The target was an ASCH domain-containing protein from bacteria.

Target sequence: MVKIELDINGISFFINTTWKTDAVPVVGDIVIVDKESISQFDRVELRKTPSNQAFRWADEEDNAPVLEHFDFDTEMVVKKRTWKFDAEDEEMVCVLKVTFLHHEE

Starting nanobody (VHH), with each chain numbered sequentially: ELQLVESGGGLVQAGGSLTVSCAASGFPLSRLEVGWSRQAPGKERELVAGIKPKGRLVHADTVKGRFTISRDNAKNTLYLQMNSLKPEDTAMYYCAREEDDYSGPPRFKLYWGQGTQVTVSG

The predicted pose of the binder on its target:
Amino acid sequence: MVKIELDINGISFFINTTWKTDAVPVVGDIVIVDKESISQFDRVELRKTPSNQAFRWADEEDNAPVLEHFDFDTEMVVKKRTWKFDAEDEEMVCVLKVTFLHHEE
Amino acid sequence: ELQLVESGGGLVQAGGSLTVSCAASGFPLSRLEVGWSRQAPGKERELVAGIKPKGRLVHADTVKGRFTISRDNAKNTLYLQMNSLKPEDTAMYYCAREEDDYSGPPRFKLYWGQGTQVTVSG
Repeated sequence: MVKIELDINGISFFINTTWKTDAVPVVGDIVIVDKESISQFDRVELRKTPSNQAFRWADEEDNAPVLEHFDFDTEMVVKKRTWKFDAEDEEMVCVLKVTFLHHEE
Repeated sequence: ELQLVESGGGLVQAGGSLTVSCAASGFPLSRLEVGWSRQAPGKERELVAGIKPKGRLVHADTVKGRFTISRDNAKNTLYLQMNSLKPEDTAMYYCAREEDDYSGPPRFKLYWGQGTQVTVSG
């Protein structure tokens, strides 16, 4: 099984998720990111970052935390897959570069 | 089974400093997302600081610049150094680790010790 991390433009770290899968999403797939599948430690950082500082598509007045853009039905499009092996945990990790479905263009 | 035992809490005056410790057993702390949460009377528990397996630090805004988390892998011990303490920092402080929970929809679940009380007078 492969561990999934998320790479979102405007966020300076890879987001750790609960996802482990034999069928890794491919470029062009839509994935639904549930807030509860994101590490609570990553949520600390996502809670303190204003959306207008992270995302170019956010209005200049949008100072809500980045975390507020994650919900039970947050749809994201897979743009790129990057594979790495974590030698300490002895597991394959796939980093999915994703964009919010309604802001990809 | 991973056990987490907190110590070092106490009474301190506002503006003071205190370091709390967490002795872990069962697994290397370096392989887990670990940190500190706190719960003040009548409030929900909140994560205030964390350290990822590869060393990236996270801190809540309410403690940024005042609290420093560190890990001693040889002693398998996690520390939280708290400086410039305020009365609102008064809480039970829990050492926490995060583990995947697959008993329903996949999610992260926190596990923590019995806590150590920090009381800031002032």

All structures and effects on binding described here were computed by a prediction model, and none was measured in the laboratory.

The first variant carried E33N in CDR1 and scored above the starting design. Glutamate had hydrogen-bonded to target N16 and S39 while resting against F41. The shorter, neutral asparagine kept the S39 bond and the F41 contact, and binder K52 took over the bond to target N16, although binder E98 stopped packing against target Q40. Removing a charge beside an aromatic ring may have helped. This variant became the current lead.

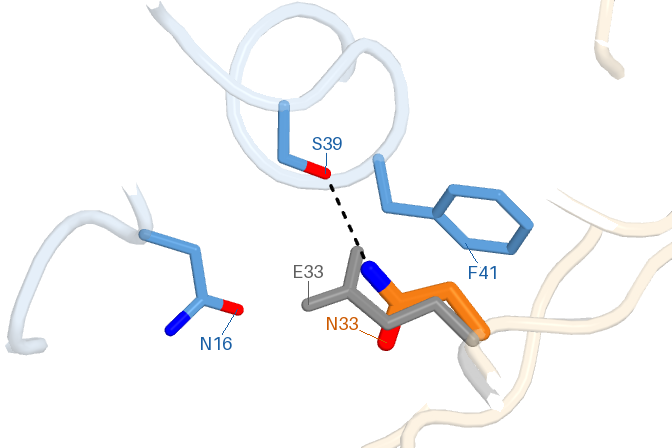
E33N is shown with the old side chain in gray, the new one in orange, and target N16, S39 and F41 in blue. Each close-up shows one of several predicted models, with close polar atoms joined by dashes; a bond that most other predictions lack is treated as absent in the text.

With R56Y in CDR2, predicted binding was weaker than for the current lead. Arginine had lain against target F13 and formed a salt bridge with D42. Tyrosine only grazed target F13 and E45, and the bond from binder K52 to target N16 disappeared too. The position seemed to suit a long side chain that offered both packing surface and a positive tip, and R56 stayed.

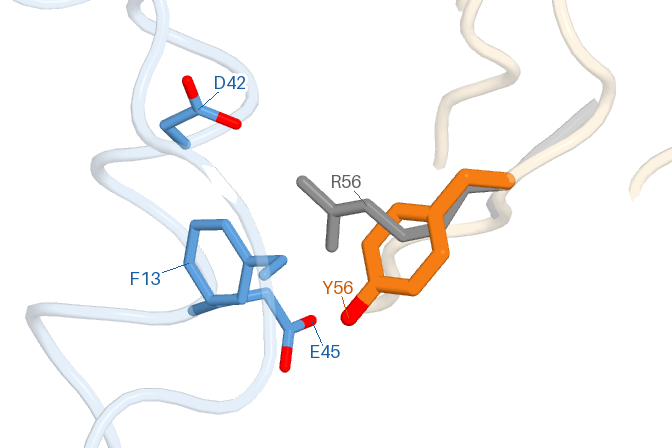
R56Y is shown beside target F13, D42 and E45.

The combination of G35R in CDR1, G50A in CDR2 and R107Q in CDR3 scored far below the current lead. Both glycines had been in marginal contact with target F41, and binder R107 had leaned on target E36. The variant could not be placed reliably, so there were no new contacts to interpret. Crowding around target F41 was plausible, but this variant did not single out any one replacement.

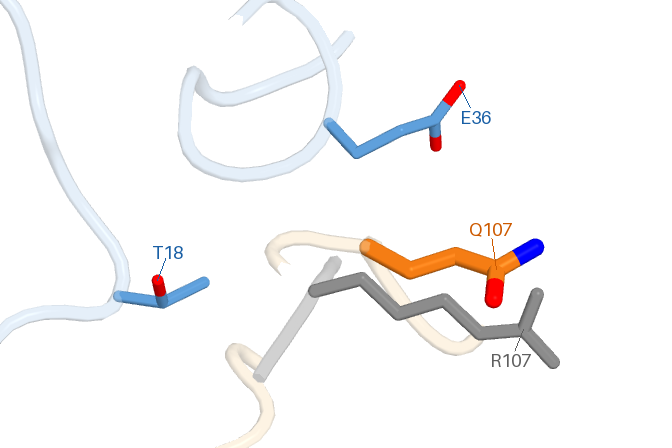
R107Q is shown near target T18 and E36, with the variant superimposed on the earlier design's pose.

Pairing R107Y with K109Y, both in CDR3, was predicted to be harmful. Y107 packed against target E36 as arginine had, while Y109 gave up lysine's faint contact with target Q40. Binder P106 gained a backbone hydrogen bond to target T18. These contacts did not explain the decline well, though losing two positive charges near an acidic surface could have mattered.

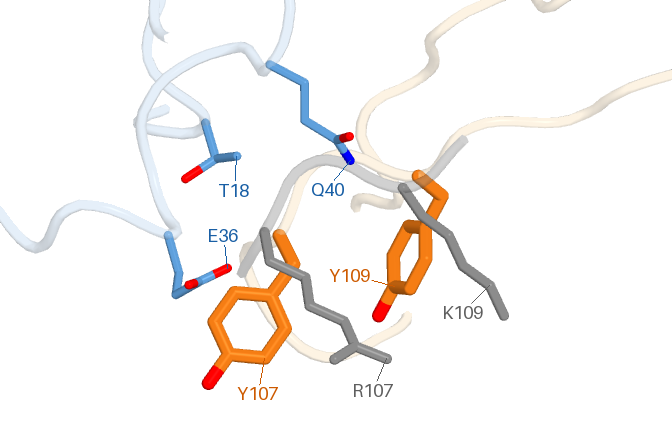
R107Y and K109Y appear with target T18, E36 and Q40.

When D100E and P105R were made together in CDR3, the modelled interaction got stronger. Aspartate had only brushed target T18, whereas the longer glutamate packed against it and reached target K3 for a salt bridge. Proline had made no consistent contact, and the arginine in its place paired with target D34. Either replacement, or both, could have supplied the gain, and both were carried into the current lead.

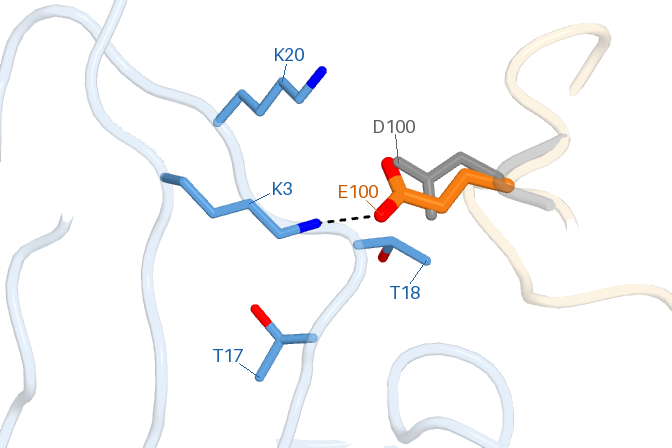
D100E is shown among target K3, T17, T18 and K20.

N33I in CDR1 together with F108D in CDR3 made predicted binding much weaker, and no dependable pose emerged. Isoleucine could not supply asparagine's side-chain hydrogen bond to target S39. Binder F108 had nestled among target N16, T17, T18, S37, I38 and S39, with its backbone bonded to E36 and Q40. A small, charged aspartate probably suited that pocket poorly, but the two effects could not be separated.

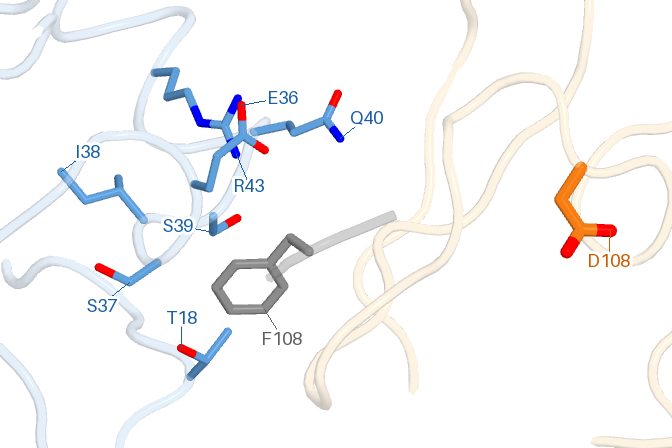
F108D, overlaid on the earlier design's pose, is shown with target T18, E36, S37, I38, S39, Q40 and R43.

A variant combining K52T in CDR2 with the CDR3 reversion R105P scored below the current lead. Lysine had hydrogen-bonded to target N16 and formed a salt bridge with D42, while arginine had paired with target D34. Neither threonine nor proline held a lasting contact. The loss of these polar links was the likely cause, although the share belonging to each was unknown.

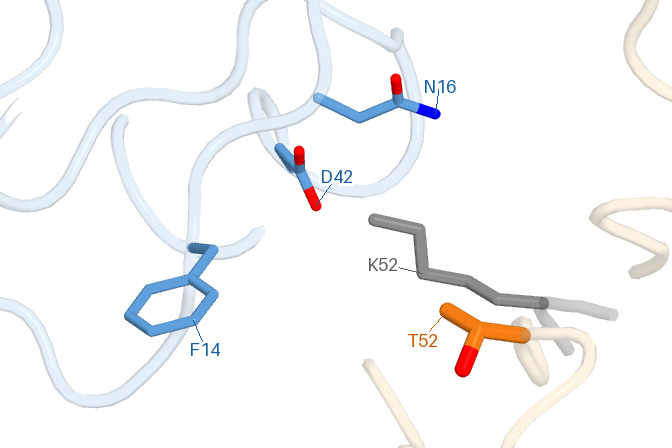
K52T appears alongside target F14, N16 and D42.

R31Y in CDR1, H59Q in CDR2 and E100A in CDR3 were jointly predicted to be helpful. Tyrosine gave up arginine's salt bridge to target D89 and found no steady partner. Glutamine kept histidine's backbone hydrogen bonds to target E45 and K48, and alanine still touched target T18 but lost the bridge to K3. Elsewhere, binder N33 gained a hydrogen bond to target N16, and binder P106 settled against target T18. A better fit of these neighbors may have outweighed the lost charge pairs. All three replacements entered the current lead, with no way to credit one alone.

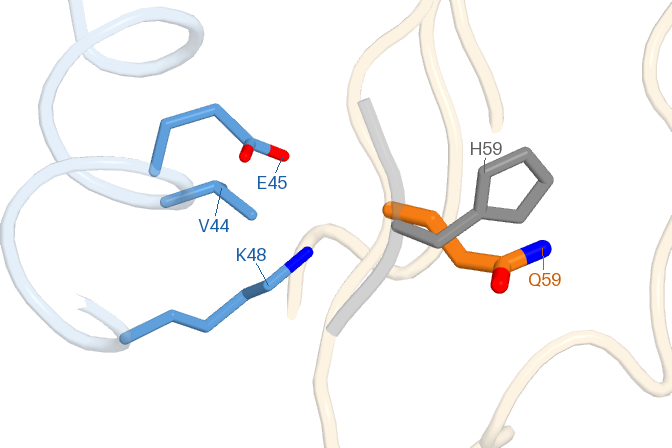
H59Q is shown next to target V44, E45 and K48.

The modelled interaction got weaker with K52T and Q59Y in CDR2 plus R107H in CDR3. Threonine again lost lysine's links to target N16 and D42. Y59 retained the backbone bond to target K48 but not the one to E45, while H107 still lay against target E36. Binder N33 also let go of target N16, and binder K64 came near the like-charged target K48. K52T was a reasonable suspect, having appeared in two weaker variants, but neither isolated it.

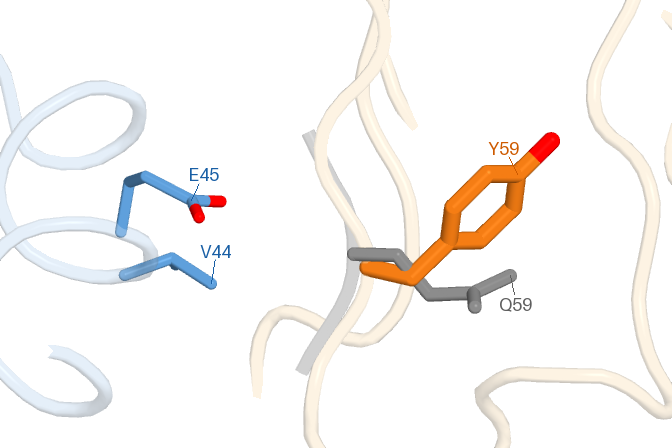
Q59Y is drawn with target V44 and E45.

On its own, F108T in CDR3 scored below the current lead. Of the ring's broad packing across target N16 to T18 and S37 to S39, threonine kept only the T18 contact, and binder P106 lost its own contact there. Threonine did hydrogen-bond to target Q40 and R43, but these polar contacts apparently could not make up for the missing ring.

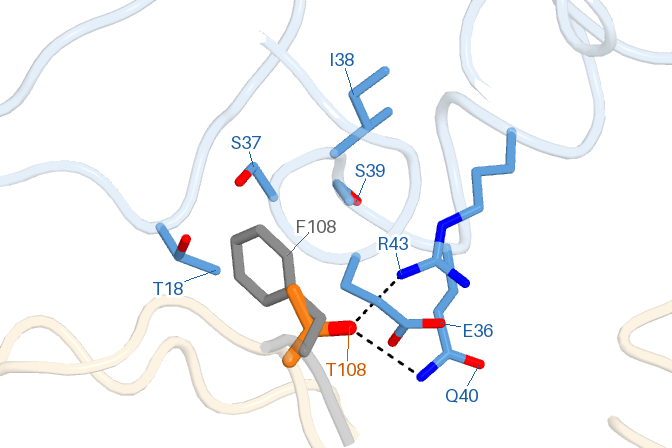
F108T is shown with target T18, E36, S37, I38, S39, Q40 and R43.

Predicted binding was much weaker after L110Y in CDR3. Tyrosine preserved leucine's packing against target Q40 and even added a hydrogen bond to its backbone. Elsewhere in the loop, however, A100 lost its packing and Y102 its hydrogen bond at target T18, and binder R107 left target E36. Binder Y102 now touched target K20, and binder K54 approached the like-charged target K84. The larger side chain may have displaced the loop, costing more than the extra bond was worth.

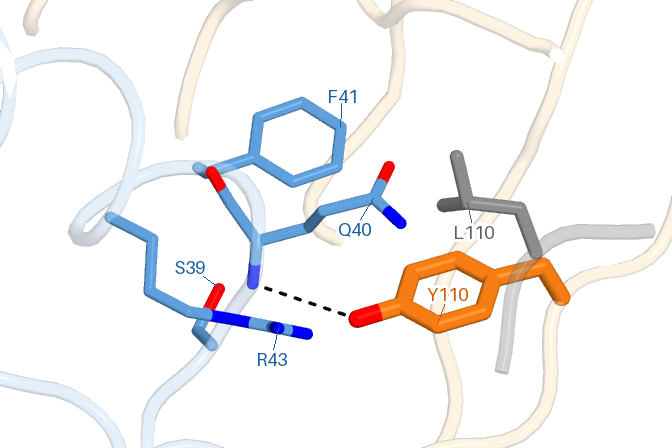
L110Y appears beside target S39, Q40, F41 and R43.

G50A alone, in CDR2, was predicted to be very harmful. Glycine had scarcely reached target F41, and alanine packed directly against it. At the same time binder V58 shifted from target F41 to V44, binder Q59 lost its backbone bond to target E45, and binder N33 lost its bond to target N16. There seemed to be no room for even a methyl group against this target helix, which could also account for the earlier triple variant containing G50A.

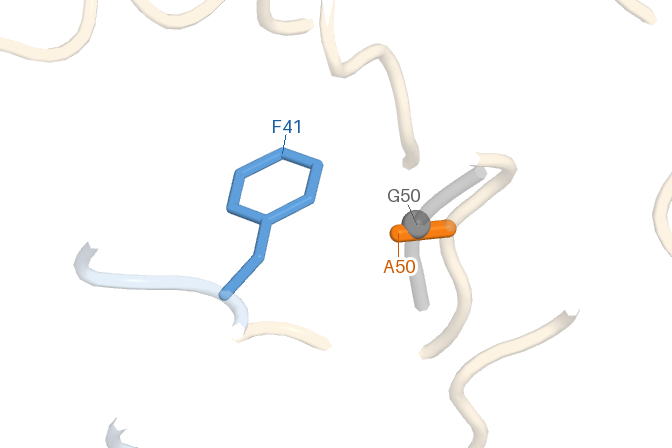
G50A is shown with target F41.

With A100G and F108E in CDR3, the modelled interaction got far weaker. Glycine lost alanine's contact with target T18 and only skimmed K20, while glutamate maintained none of phenylalanine's contacts. Binder Y102 and P106 also stopped packing against target T18. Much of the loop appeared to have come away, perhaps through both greater flexibility and the exchange of an aromatic anchor for a charge.

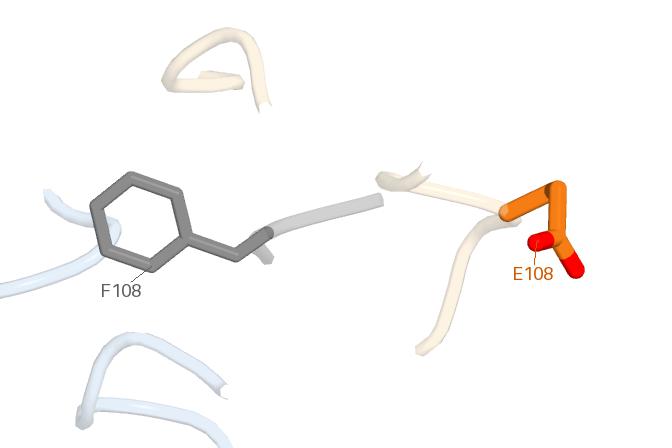
F108E is shown with the old binder superimposed on the new pose, where no target residue was near enough to draw.

The single CDR3 replacement F108K scored far below the current lead. Lysine kept the backbone bond to target Q40 but lay against E36, outside the pocket that phenylalanine had filled. Binder A100 and Y102 both lost their hold on target T18. Together with the aspartate and glutamate variants, this suggested that a charge of either sign was a poor substitute for the ring.

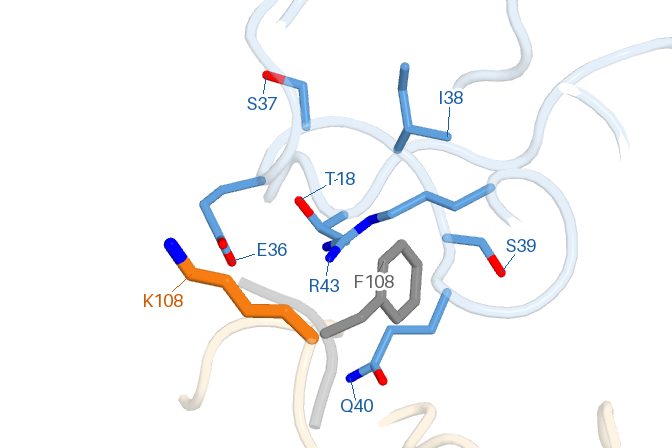
F108K is drawn among target T18, E36, S37, I38, S39, Q40 and R43.

A100K, also in CDR3, made predicted binding much weaker. Lysine touched target T18 as alanine had and added a hydrogen bond to the backbone of T17, and binder R105 gained contact with target F72. However, binder N33 lost target N16 and binder P106 lost target T18. Since glutamate had been accommodated here and had paired with target K3, an unwelcome positive charge was a likelier explanation than length alone, though the contacts did not establish it.

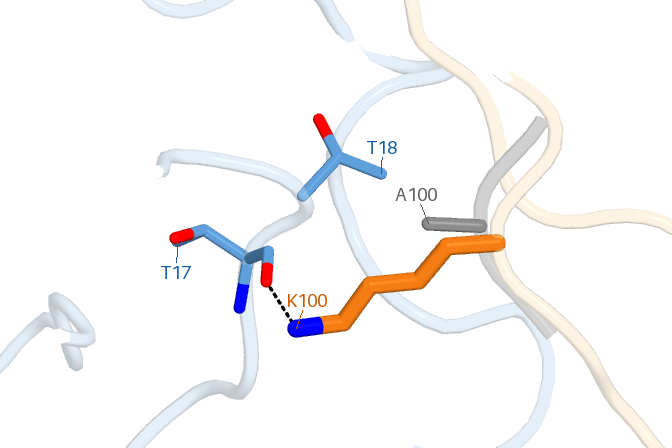
A100K appears next to target T17 and T18.

Combining G35E in CDR1, K54Y in CDR2 and F108K in CDR3 was predicted to be strongly harmful. Beforehand, binder G35 had lightly touched target F41, and binder K54 had just reached target D86 and E88. The variant's placement was too uncertain to read new contacts from. F108K had caused a large drop by itself, so little could be concluded about the other two replacements.

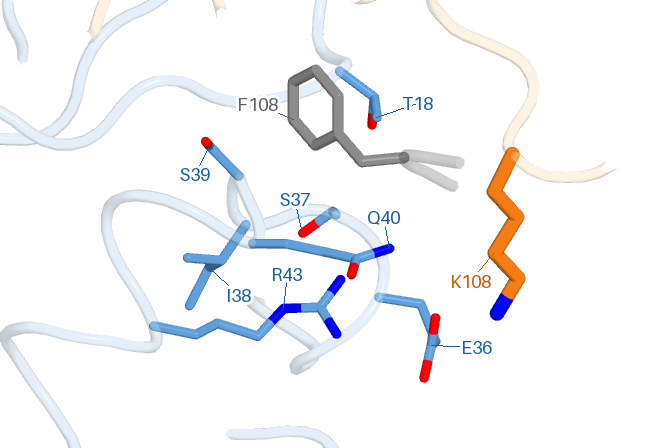
F108K is shown with this variant fitted onto the earlier design's pose, beside target T18, E36, S37, I38, S39, Q40 and R43.

Y102Q in CDR3 weakened the modelled interaction. Tyrosine had rested on target T18 and hydrogen-bonded to its backbone. Glutamine made only a glancing contact there, and binder P106 slipped off the same residue. Although glutamine can form hydrogen bonds, it presumably lacked the reach and flat surface that let tyrosine bond and pack at once.

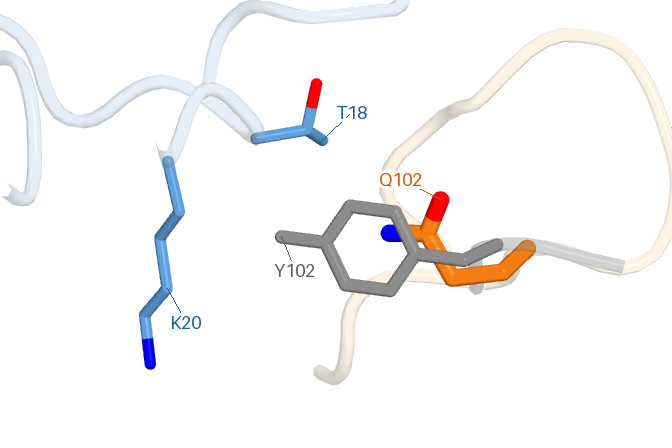
Y102Q is shown near target T18 and K20.

F108Y in CDR3 was predicted to be harmless, scoring about level with the current lead. Tyrosine reproduced phenylalanine's packing and its backbone bonds to target E36 and Q40, and added a hydrogen bond to the backbone of target T17. The aromatic ring therefore seemed to be what mattered, with the hydroxyl bringing no clear benefit. F108 was retained.

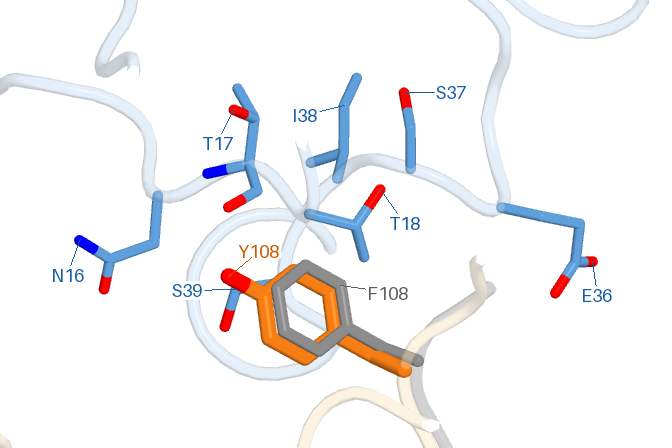
F108Y appears among target N16, T17, T18, E36, S37, I38 and S39.

V58I in CDR2 with R107E in CDR3 scored below the current lead. Isoleucine kept valine's contacts with target F41 and E45 and added V44. Glutamate put a negative charge beside target E36, where arginine had packed, and binder N33 lost its bond to target N16. Repulsion was the simplest reading, although a cost from V58I could not be excluded.

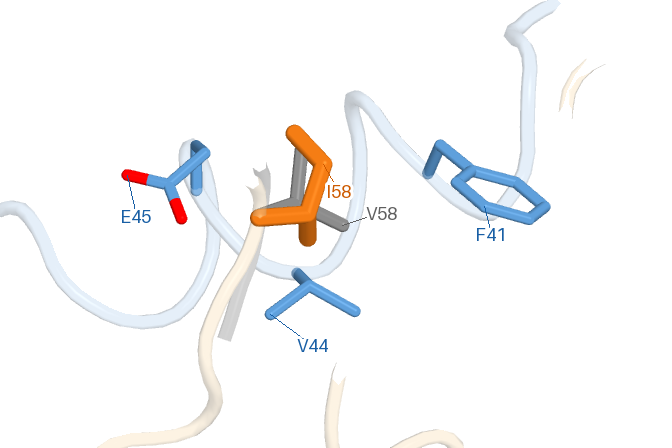
V58I is drawn with target F41, V44 and E45.

The best design overall carried R31Y, E33N, H59Q, D100A and P105R relative to the start. It scored far above the starting nanobody, and its interface was predicted with confidence.

Final sequence: ELQLVESGGGLVQAGGSLTVSCAASGFPLSYLNVGWSRQAPGKERELVAGIKPKGRLVQADTVKGRFTISRDNAKNTLYLQMNSLKPEDTAMYYCAREEADYSGRPRFKLYWGQGTQVTVSG

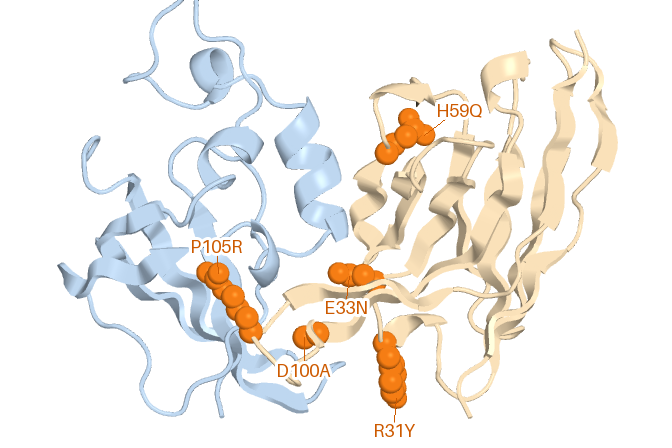
The whole final complex is shown with the target in pale blue, the binder in pale orange, and the side chains that differ from the start as orange spheres.

For this target, the predictions favored an aromatic ring, phenylalanine or tyrosine, at binder position 108, lodged between the target stretches N16 to T18 and S37 to S39. Around it, they favored a CDR3 that covered target T18 with A100, Y102 and P106 and met target Q40 with L110. Target F41 was best accommodated by binder N33, L47, V58 and E98, with glycine at position 50 apparently leaving the necessary space.

The predictions also favored positive side chains facing the target's acidic residues: binder K52 and R56 at target D42, binder R105 at target D34 and D73, and binder R107 beside target E36. Of these, only R56 was tested alone. They disfavored a small or charged residue at binder position 108, lysine at 100, glutamine at 102, tyrosine at 56 or 110, even alanine at 50, and probably an acid at 107. An added local contact was generally a poor trade when the surrounding contacts loosened to make room for it.